# Designing a minibinder against a Streptomyces ANTAR domain

A lone tryptophan stands out among the charged and aliphatic side chains of this largely helical site on an ANTAR domain-containing protein from an unclassified Streptomyces. The binder is a 71-residue minibinder with two helices. All structures and outcomes here are model predictions, untested by experiment.

Target: MQPDACEPQSAPDATEASEAQAALETEIARLRDSMGARAGIDQAVGVILTMGRMTPAEAWDVLREVSMRTDVTVRQVARQLVEYARSGELPRPVRDELERQVMRRGPDGR

Starting binder: MSEEEKREAMRKRIEAKIERTLRELARLEREIEEAVEAGKSEEEIRRLIRKYRRAQVRLYYLYGLEFIVSN

Computed backbone of the complex, before any changes:
Amino acid sequence: MQPDACEPQSAPDATEASEAQAALETEIARLRDSMGARAGIDQAVGVILTMGRMTPAEAWDVLREVSMRTDVTVRQVARQLVEYARSGELPRPVRDELERQVMRRGPDGR
Amino acid sequence: MSEEEKREAMRKRIEAKIERTLRELARLEREIEEAVEAGKSEEEIRRLIRKYRRAQVRLYYLYGLEFIVSN
Repeated sequence: MQPDACEPQSAPDATEASEAQAALETEIARLRDSMGARAGIDQAVGVILTMGRMTPAEAWDVLREVSMRTDVTVRQVARQLVEYARSGELPRPVRDELERQVMRRGPDGR
Repeated sequence: MSEEEKREAMRKRIEAKIERTLRELARLEREIEEAVEAGKSEEEIRRLIRKYRRAQVRLYYLYGLEFIVSN
């Protein structure tokens, strides 16, 4: 006697199950990307958080926007921000865009 | 305690919390990869991802605090 012999083979939600699995796989892939660059990116997010009193999600948005608008990779922007925290030096293209993005999210920010 | 000693004690506490959080993140990374390889349920994997995300957010704030204390 097999107490659990039948595999769940529900047909009614096959499309939803496929979409849920695809969403999970996308989330895992995104997580793996952040794991590979974690040390620099996490520090950069922490620094950005202090500049504008923003949420982590907003700080990530700043990082992505600076990367996109300057054509500098997210990892390189993060590295420059970690070095900025140590030395006070930040390359002008990244500095100008960072200030712009933080200002968008200031005390009256949205 | 002197001001220097108070600041150093605070820095050490922050660093200890960062270290513990990094170890937690490393452990969760392994658990997530193992769960994926083992074909664990979507719910089990999402539970681990939620734990990872919470620890990651904690790490963000700890790095921010470290930056403030160091500057």

Substitutions always refer to the binder, and each design is built on and compared with the running best, initially the starting binder.

## R53K/Y61R

In the binder's second helix, R53 forms a salt bridge with target E27, and Y61 lies against target L49 and P56. The design ranks lower, with no reliable placement on the target. Arginine may suit that nonpolar patch poorly, but lysine's effect cannot be separated out.

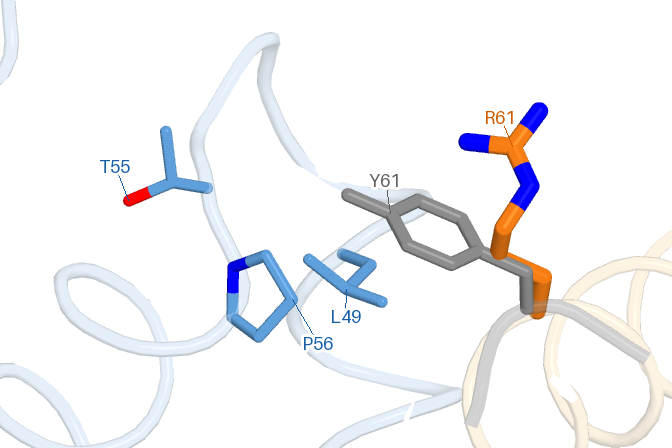
Y61R near target L49, T55 and P56, with the old side chain gray, the new one orange and target residues blue. In every panel, a dashed line is a polar contact in that particular model; the text counts only contacts that most of the models share.

## E33D/Y60R

Binder E33, in the first helix, pairs with target R32. Binder Y60 contacts target D42, V45, P56 and W60, the tryptophan, to which it also hydrogen-bonds. The calculation strongly disfavors this pair, and the binding mode is uncertain. Losing a well-surrounded ring could be responsible, as could aspartate's shorter reach.

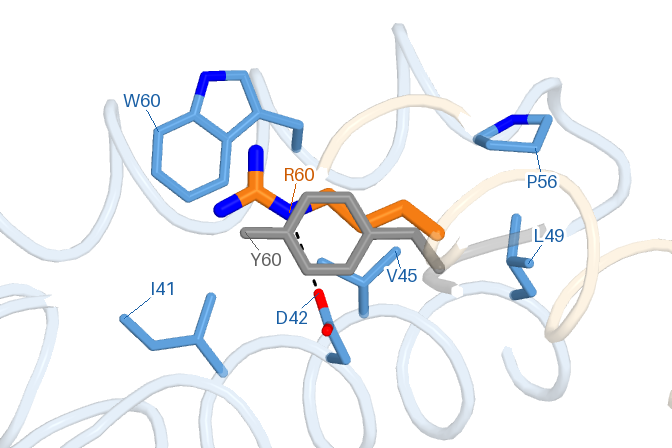
Y60R among target I41, D42, V45, L49, P56 and W60.

## Y52D/G64T/N71F

Binder Y52 covers target L31 and M35. Binder G64 only grazes target G46 and T50, as N71, at the binder's tail, does target A85. This design comes out far behind in the prediction, without a dependable pose. Putting a charge against hydrophobic side chains is one plausible cause.

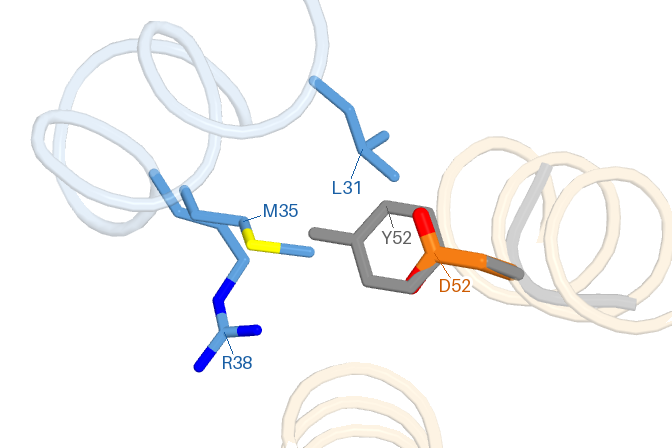
Y52D, overlaid on the earlier pose, with target L31, M35 and R38.

## R46D

Binder R46 rests against target L24. With aspartate, the ranking is essentially unchanged, and arginine stays. Position 46 loses steady contact, while binder V36 meets target I28 and binder Q56 hydrogen-bonds to target D42, possibly compensating.

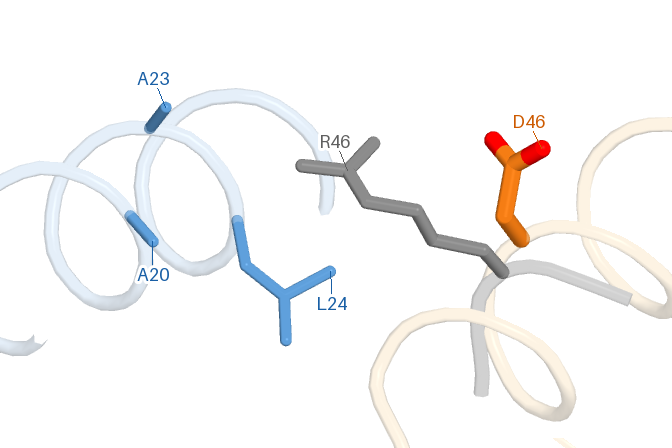
R46D near target A20, A23 and L24.

## M10K

M10, early in the binder's first helix, has no consistent target contact. The design ranks about level and is not kept. Lysine also stays off the interface, which probably explains the tie. Elsewhere, binder V36 gains contact with target I28, and binder E29 loses its salt bridge to target R38.

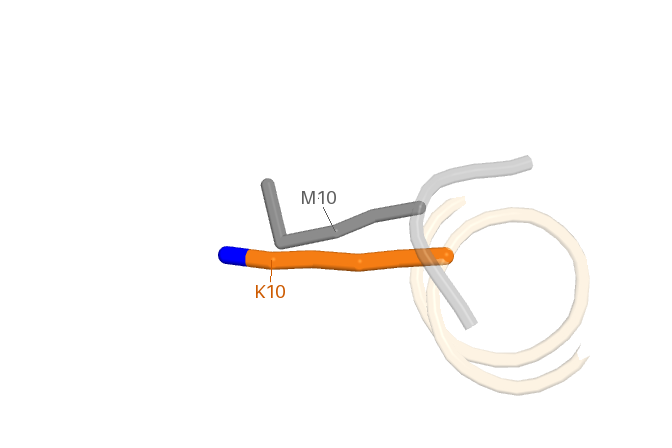
M10K, with no target residue close enough to draw.

## L25M/Q56V

Binder L25 leans on target R38, while binder Q56 brushes target S34 and D42. The pair is predicted to bind worse, and its position is unresolved. Methionine's flexibility or valine's low helix propensity might contribute.

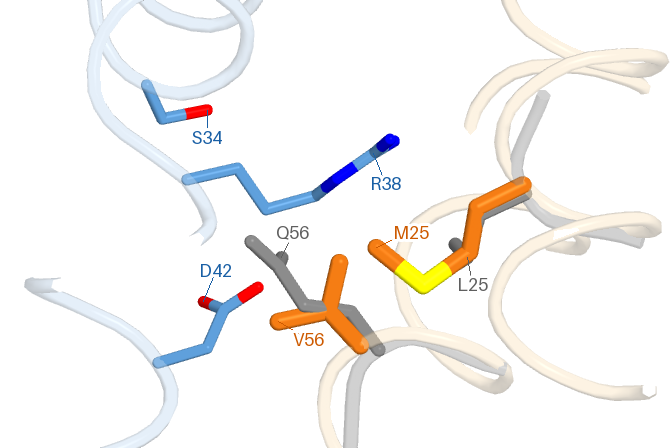
L25M/Q56V, overlaid on the earlier pose, with target S34, R38 and D42.

## E42A/E66F/F67H

In the second helix, binder E42 touches target L24, E66 has no steady partner, and F67 sits against target V47, T50 and A85. The design ranks far higher and becomes the running best.

The pose shifts. Binder F66 now lies on target A57 and E58, while H67 hydrogen-bonds to target D61 and contacts E65. Binder A42 only skims target L24. Binder E15 gains a hydrogen bond to target T55, despite approaching the like-charged E58. Binder L59 and Y60 leave target D42, and Y60 also leaves V45. Trading an acid for a ring and adding a hydrogen-bond donor plausibly suits this acidic stretch, though no single substitution can take the credit.

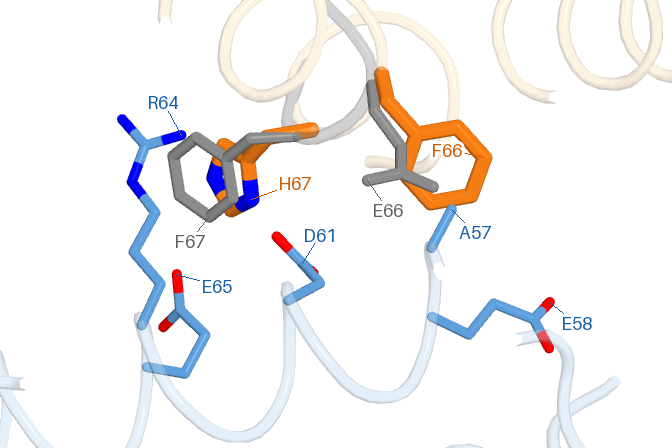
E66F/F67H with target A57, E58, D61, R64 and E65, the old binder overlaid on the new pose.

## R11F/A26Q

In the first helix, binder R11 has no steady partner, and A26 just reaches target R38. The prediction puts this design far behind, with no trustworthy pose. Such sparse original contacts do not explain the drop.

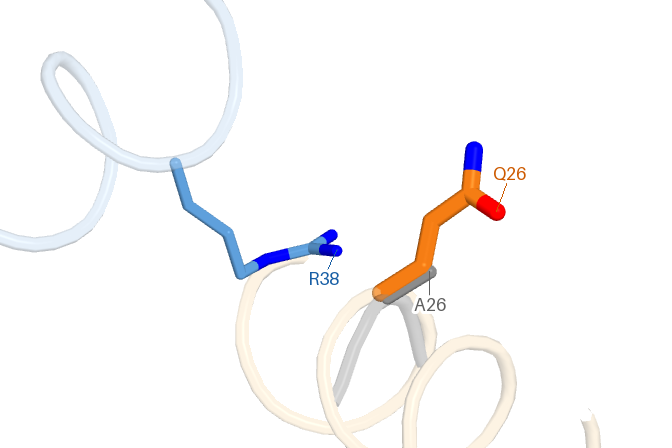
A26Q, overlaid on the earlier pose, beside target R38.

## E33I/R53E/H67L

Binder E33 pairs with target R32 and touches M35, binder R53 now grazes target R30 and L31, and binder H67 hydrogen-bonds to target D61 beside E65. The combination ranks far lower and cannot be placed reliably. Isoleucine and leucine cannot make those polar bonds, which may matter, although R53E could contribute too.

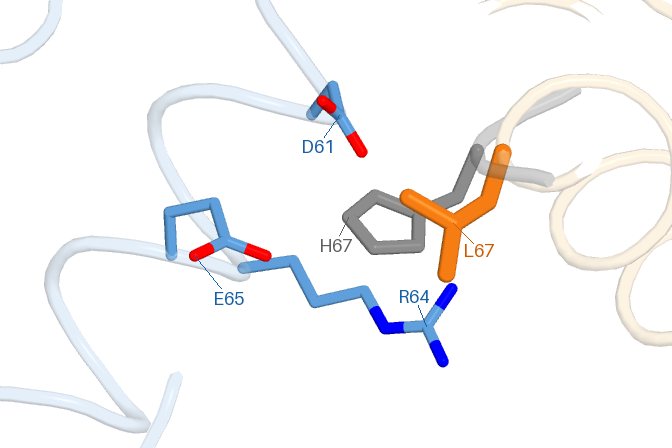
H67L, overlaid on the earlier pose, with target D61, R64 and E65.

## Y63H

Binder Y63 lies against target W60. Histidine is favored by the calculation and joins the running best. It keeps the same contact, so the reason is unclear; a smaller ring may simply fit better beside the tryptophan.

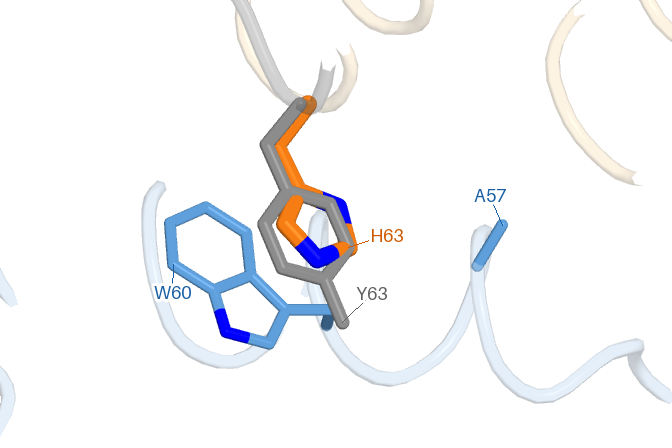
Y63H beside target A57 and W60.

## A26D/I32V

Binder A26 lightly touches target R38, and binder I32 rests on target L31. This design comes out ahead in the prediction, and both substitutions carry forward. D26 forms a salt bridge with target R38, which also gains a hydrogen bond from binder Y52, while V32 retains the leucine contact. Charge pairing is an appealing explanation, but neither substitution is tried alone.

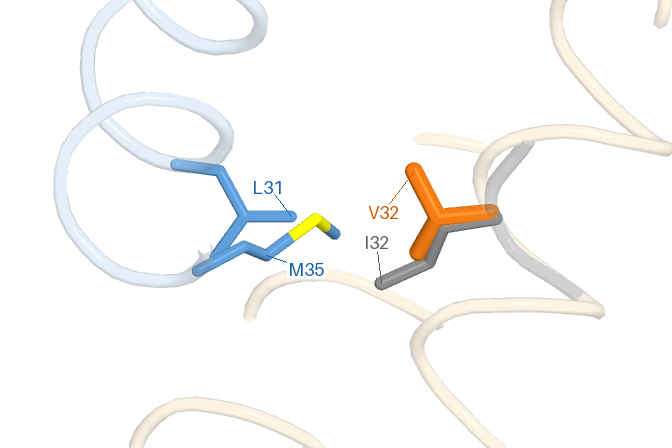
I32V beside target L31 and M35.

## L22T

L22, in the binder's first helix, makes only glancing contact with target R38. Threonine is predicted to bind far worse. It still grazes R38, but binder E15 loses target T55, and binder R11 loses a salt bridge to target E58 present in the running best. The cost seems indirect, perhaps arising from how this end of the helix settles.

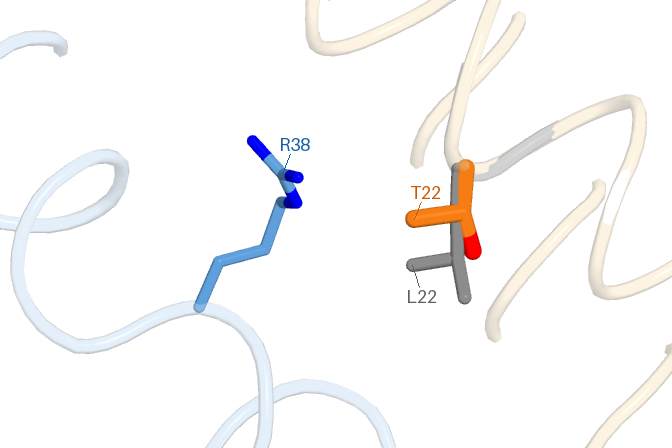
L22T near target R38, the old binder overlaid on the new pose.

## L22Y/R46K/H67W

Binder L22 skims target R38, R46 now contacts target L24 and pairs with E27, and H67 engages target D61 and E65. The calculation heavily disfavors the set. Binder Y22 only brushes target R38, D42 and W60, and K46 keeps just L24. Binder W67 lies on target R64 and hydrogen-bonds to E65, leaving D61, and the R11 bridge to target E58 disappears. Lost bonds to target acids may contribute.

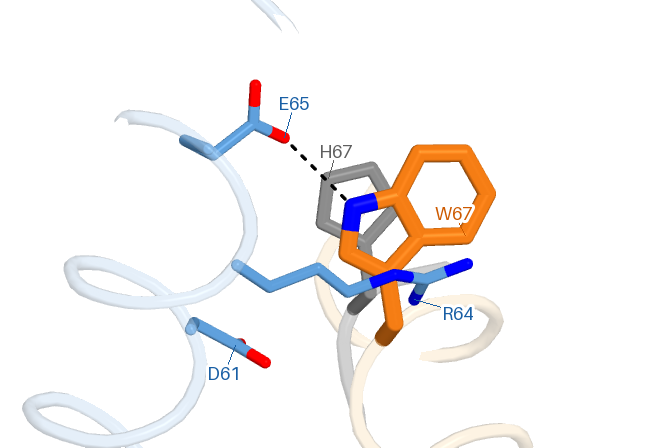
H67W with target D61, R64 and E65.

## G64D

Binder G64 has no regular partner in this pose. The prediction barely moves with aspartate, so glycine stays. D64 forms a salt bridge with target R64, but the bonds from binder R11 to target E58 and binder Y52 to target R38 disappear, perhaps cancelling the gain.

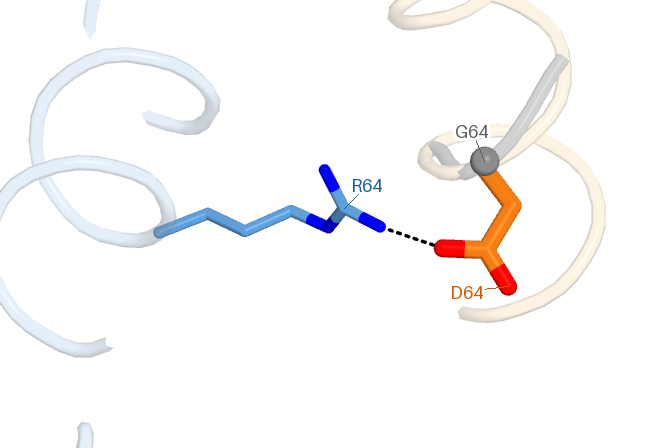
G64D beside target R64.

## L22T/G64D

These substitutions combine the position grazing target R38 with the unpartnered glycine. The design ranks about even with the running best and is not adopted. Binder T22 still grazes R38, and D64 pairs with target R64. The R11 and Y52 bonds are again lost, and R11 approaches the like-charged target R110. Unlike with L22T alone, binder E15 keeps target T55. D64 may steady the pose, so threonine's cost appears to depend on context.

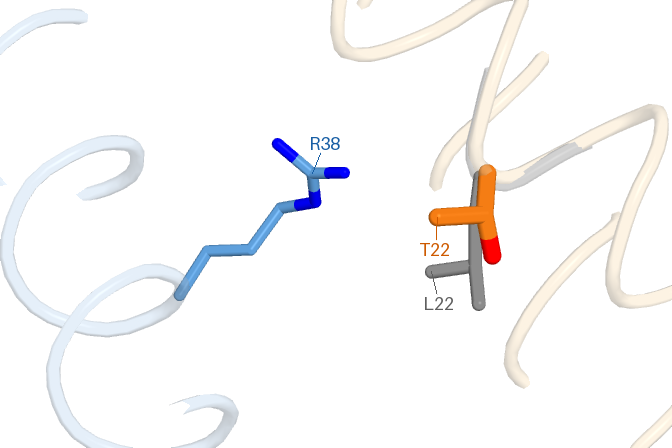
L22T near target R38.

## K12R/R20E/G64D

Binder K12 and R20, in the first helix, lack steady target contacts, as does G64. The calculation shows no real preference, and the running best stands. R12 and E20 remain unpartnered, while D64 again gains target R64 as the R11 and Y52 bonds disappear. The added substitutions appear to do little.

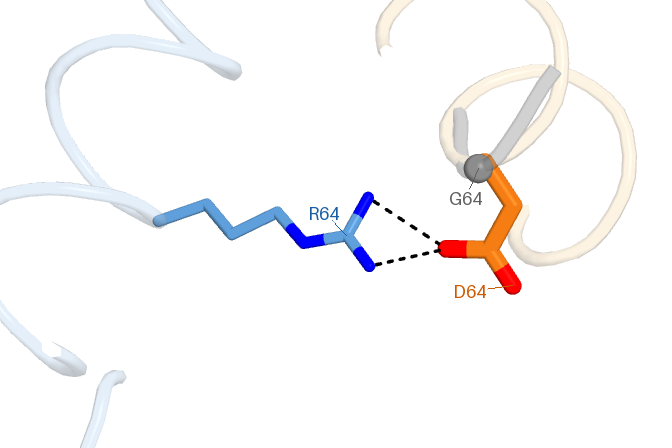
G64D beside target R64.

## V36Q

V36, late in the binder's first helix, sits against target I28. Glutamine ranks lower and is dropped. It hydrogen-bonds to target R32, but binder E33 loses its bridge to that arginine, I45 leaves target L24, and R11 loses target E58. Glutamine probably competes with E33 while giving up a useful hydrophobic contact.

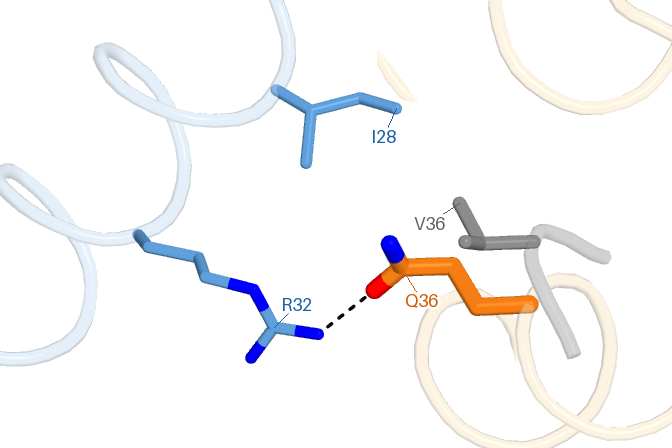
V36Q with target I28 and R32.

## What the predictions favor

The overall best carries A26D/I32V/E42A/Y63H/E66F/F67H. It ranks far higher than the start, and its interface is predicted with confidence.

Final binder: MSEEEKREAMRKRIEAKIERTLRELDRLEREVEEAVEAGKSAEEIRRLIRKYRRAQVRLYYLHGLFHIVSN

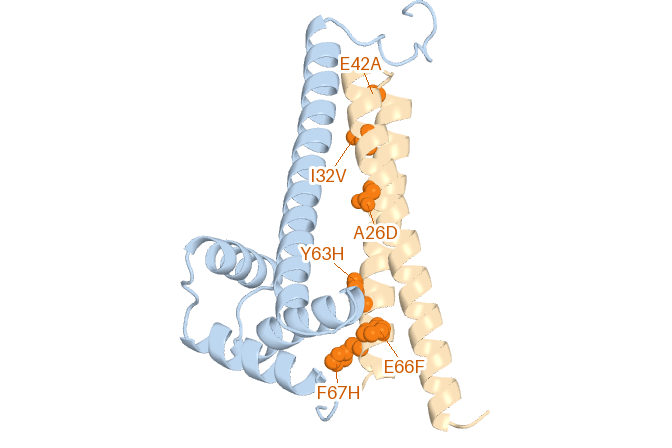
The final complex, with the target pale blue, the binder pale orange and side chains that differ from the start as orange spheres.

The predictions favor nonpolar cover for target L24, I28, L31 and M35, supplied by binder V32, V36, A42, I45, I49 and Y52. Complementary charges border this strip: binder D26 and E29 pair with target R38, which L25 also contacts, E33 pairs with target R32, and R46 with target E27. Binder R53 and Q56 hydrogen-bond to target S34.

Around the tryptophan, the favored design uses rings. Binder Y60 and H63 meet target W60, F66 covers target A57 and E58, and H67 hydrogen-bonds to target D61. Nearby, binder E15 and R11 engage target T55 and E58, though the R11 bridge is lost in several designs that rank level.

The calculations argue against glutamine at binder position 36 and against L22T alone. More tentatively, because the evidence comes from combined substitutions, they disfavor charges at binder positions 52 and 60 and leucine or tryptophan at 67. An extra salt bridge to target R64 brings no predicted gain by itself, so a new contact is best judged together with those it displaces.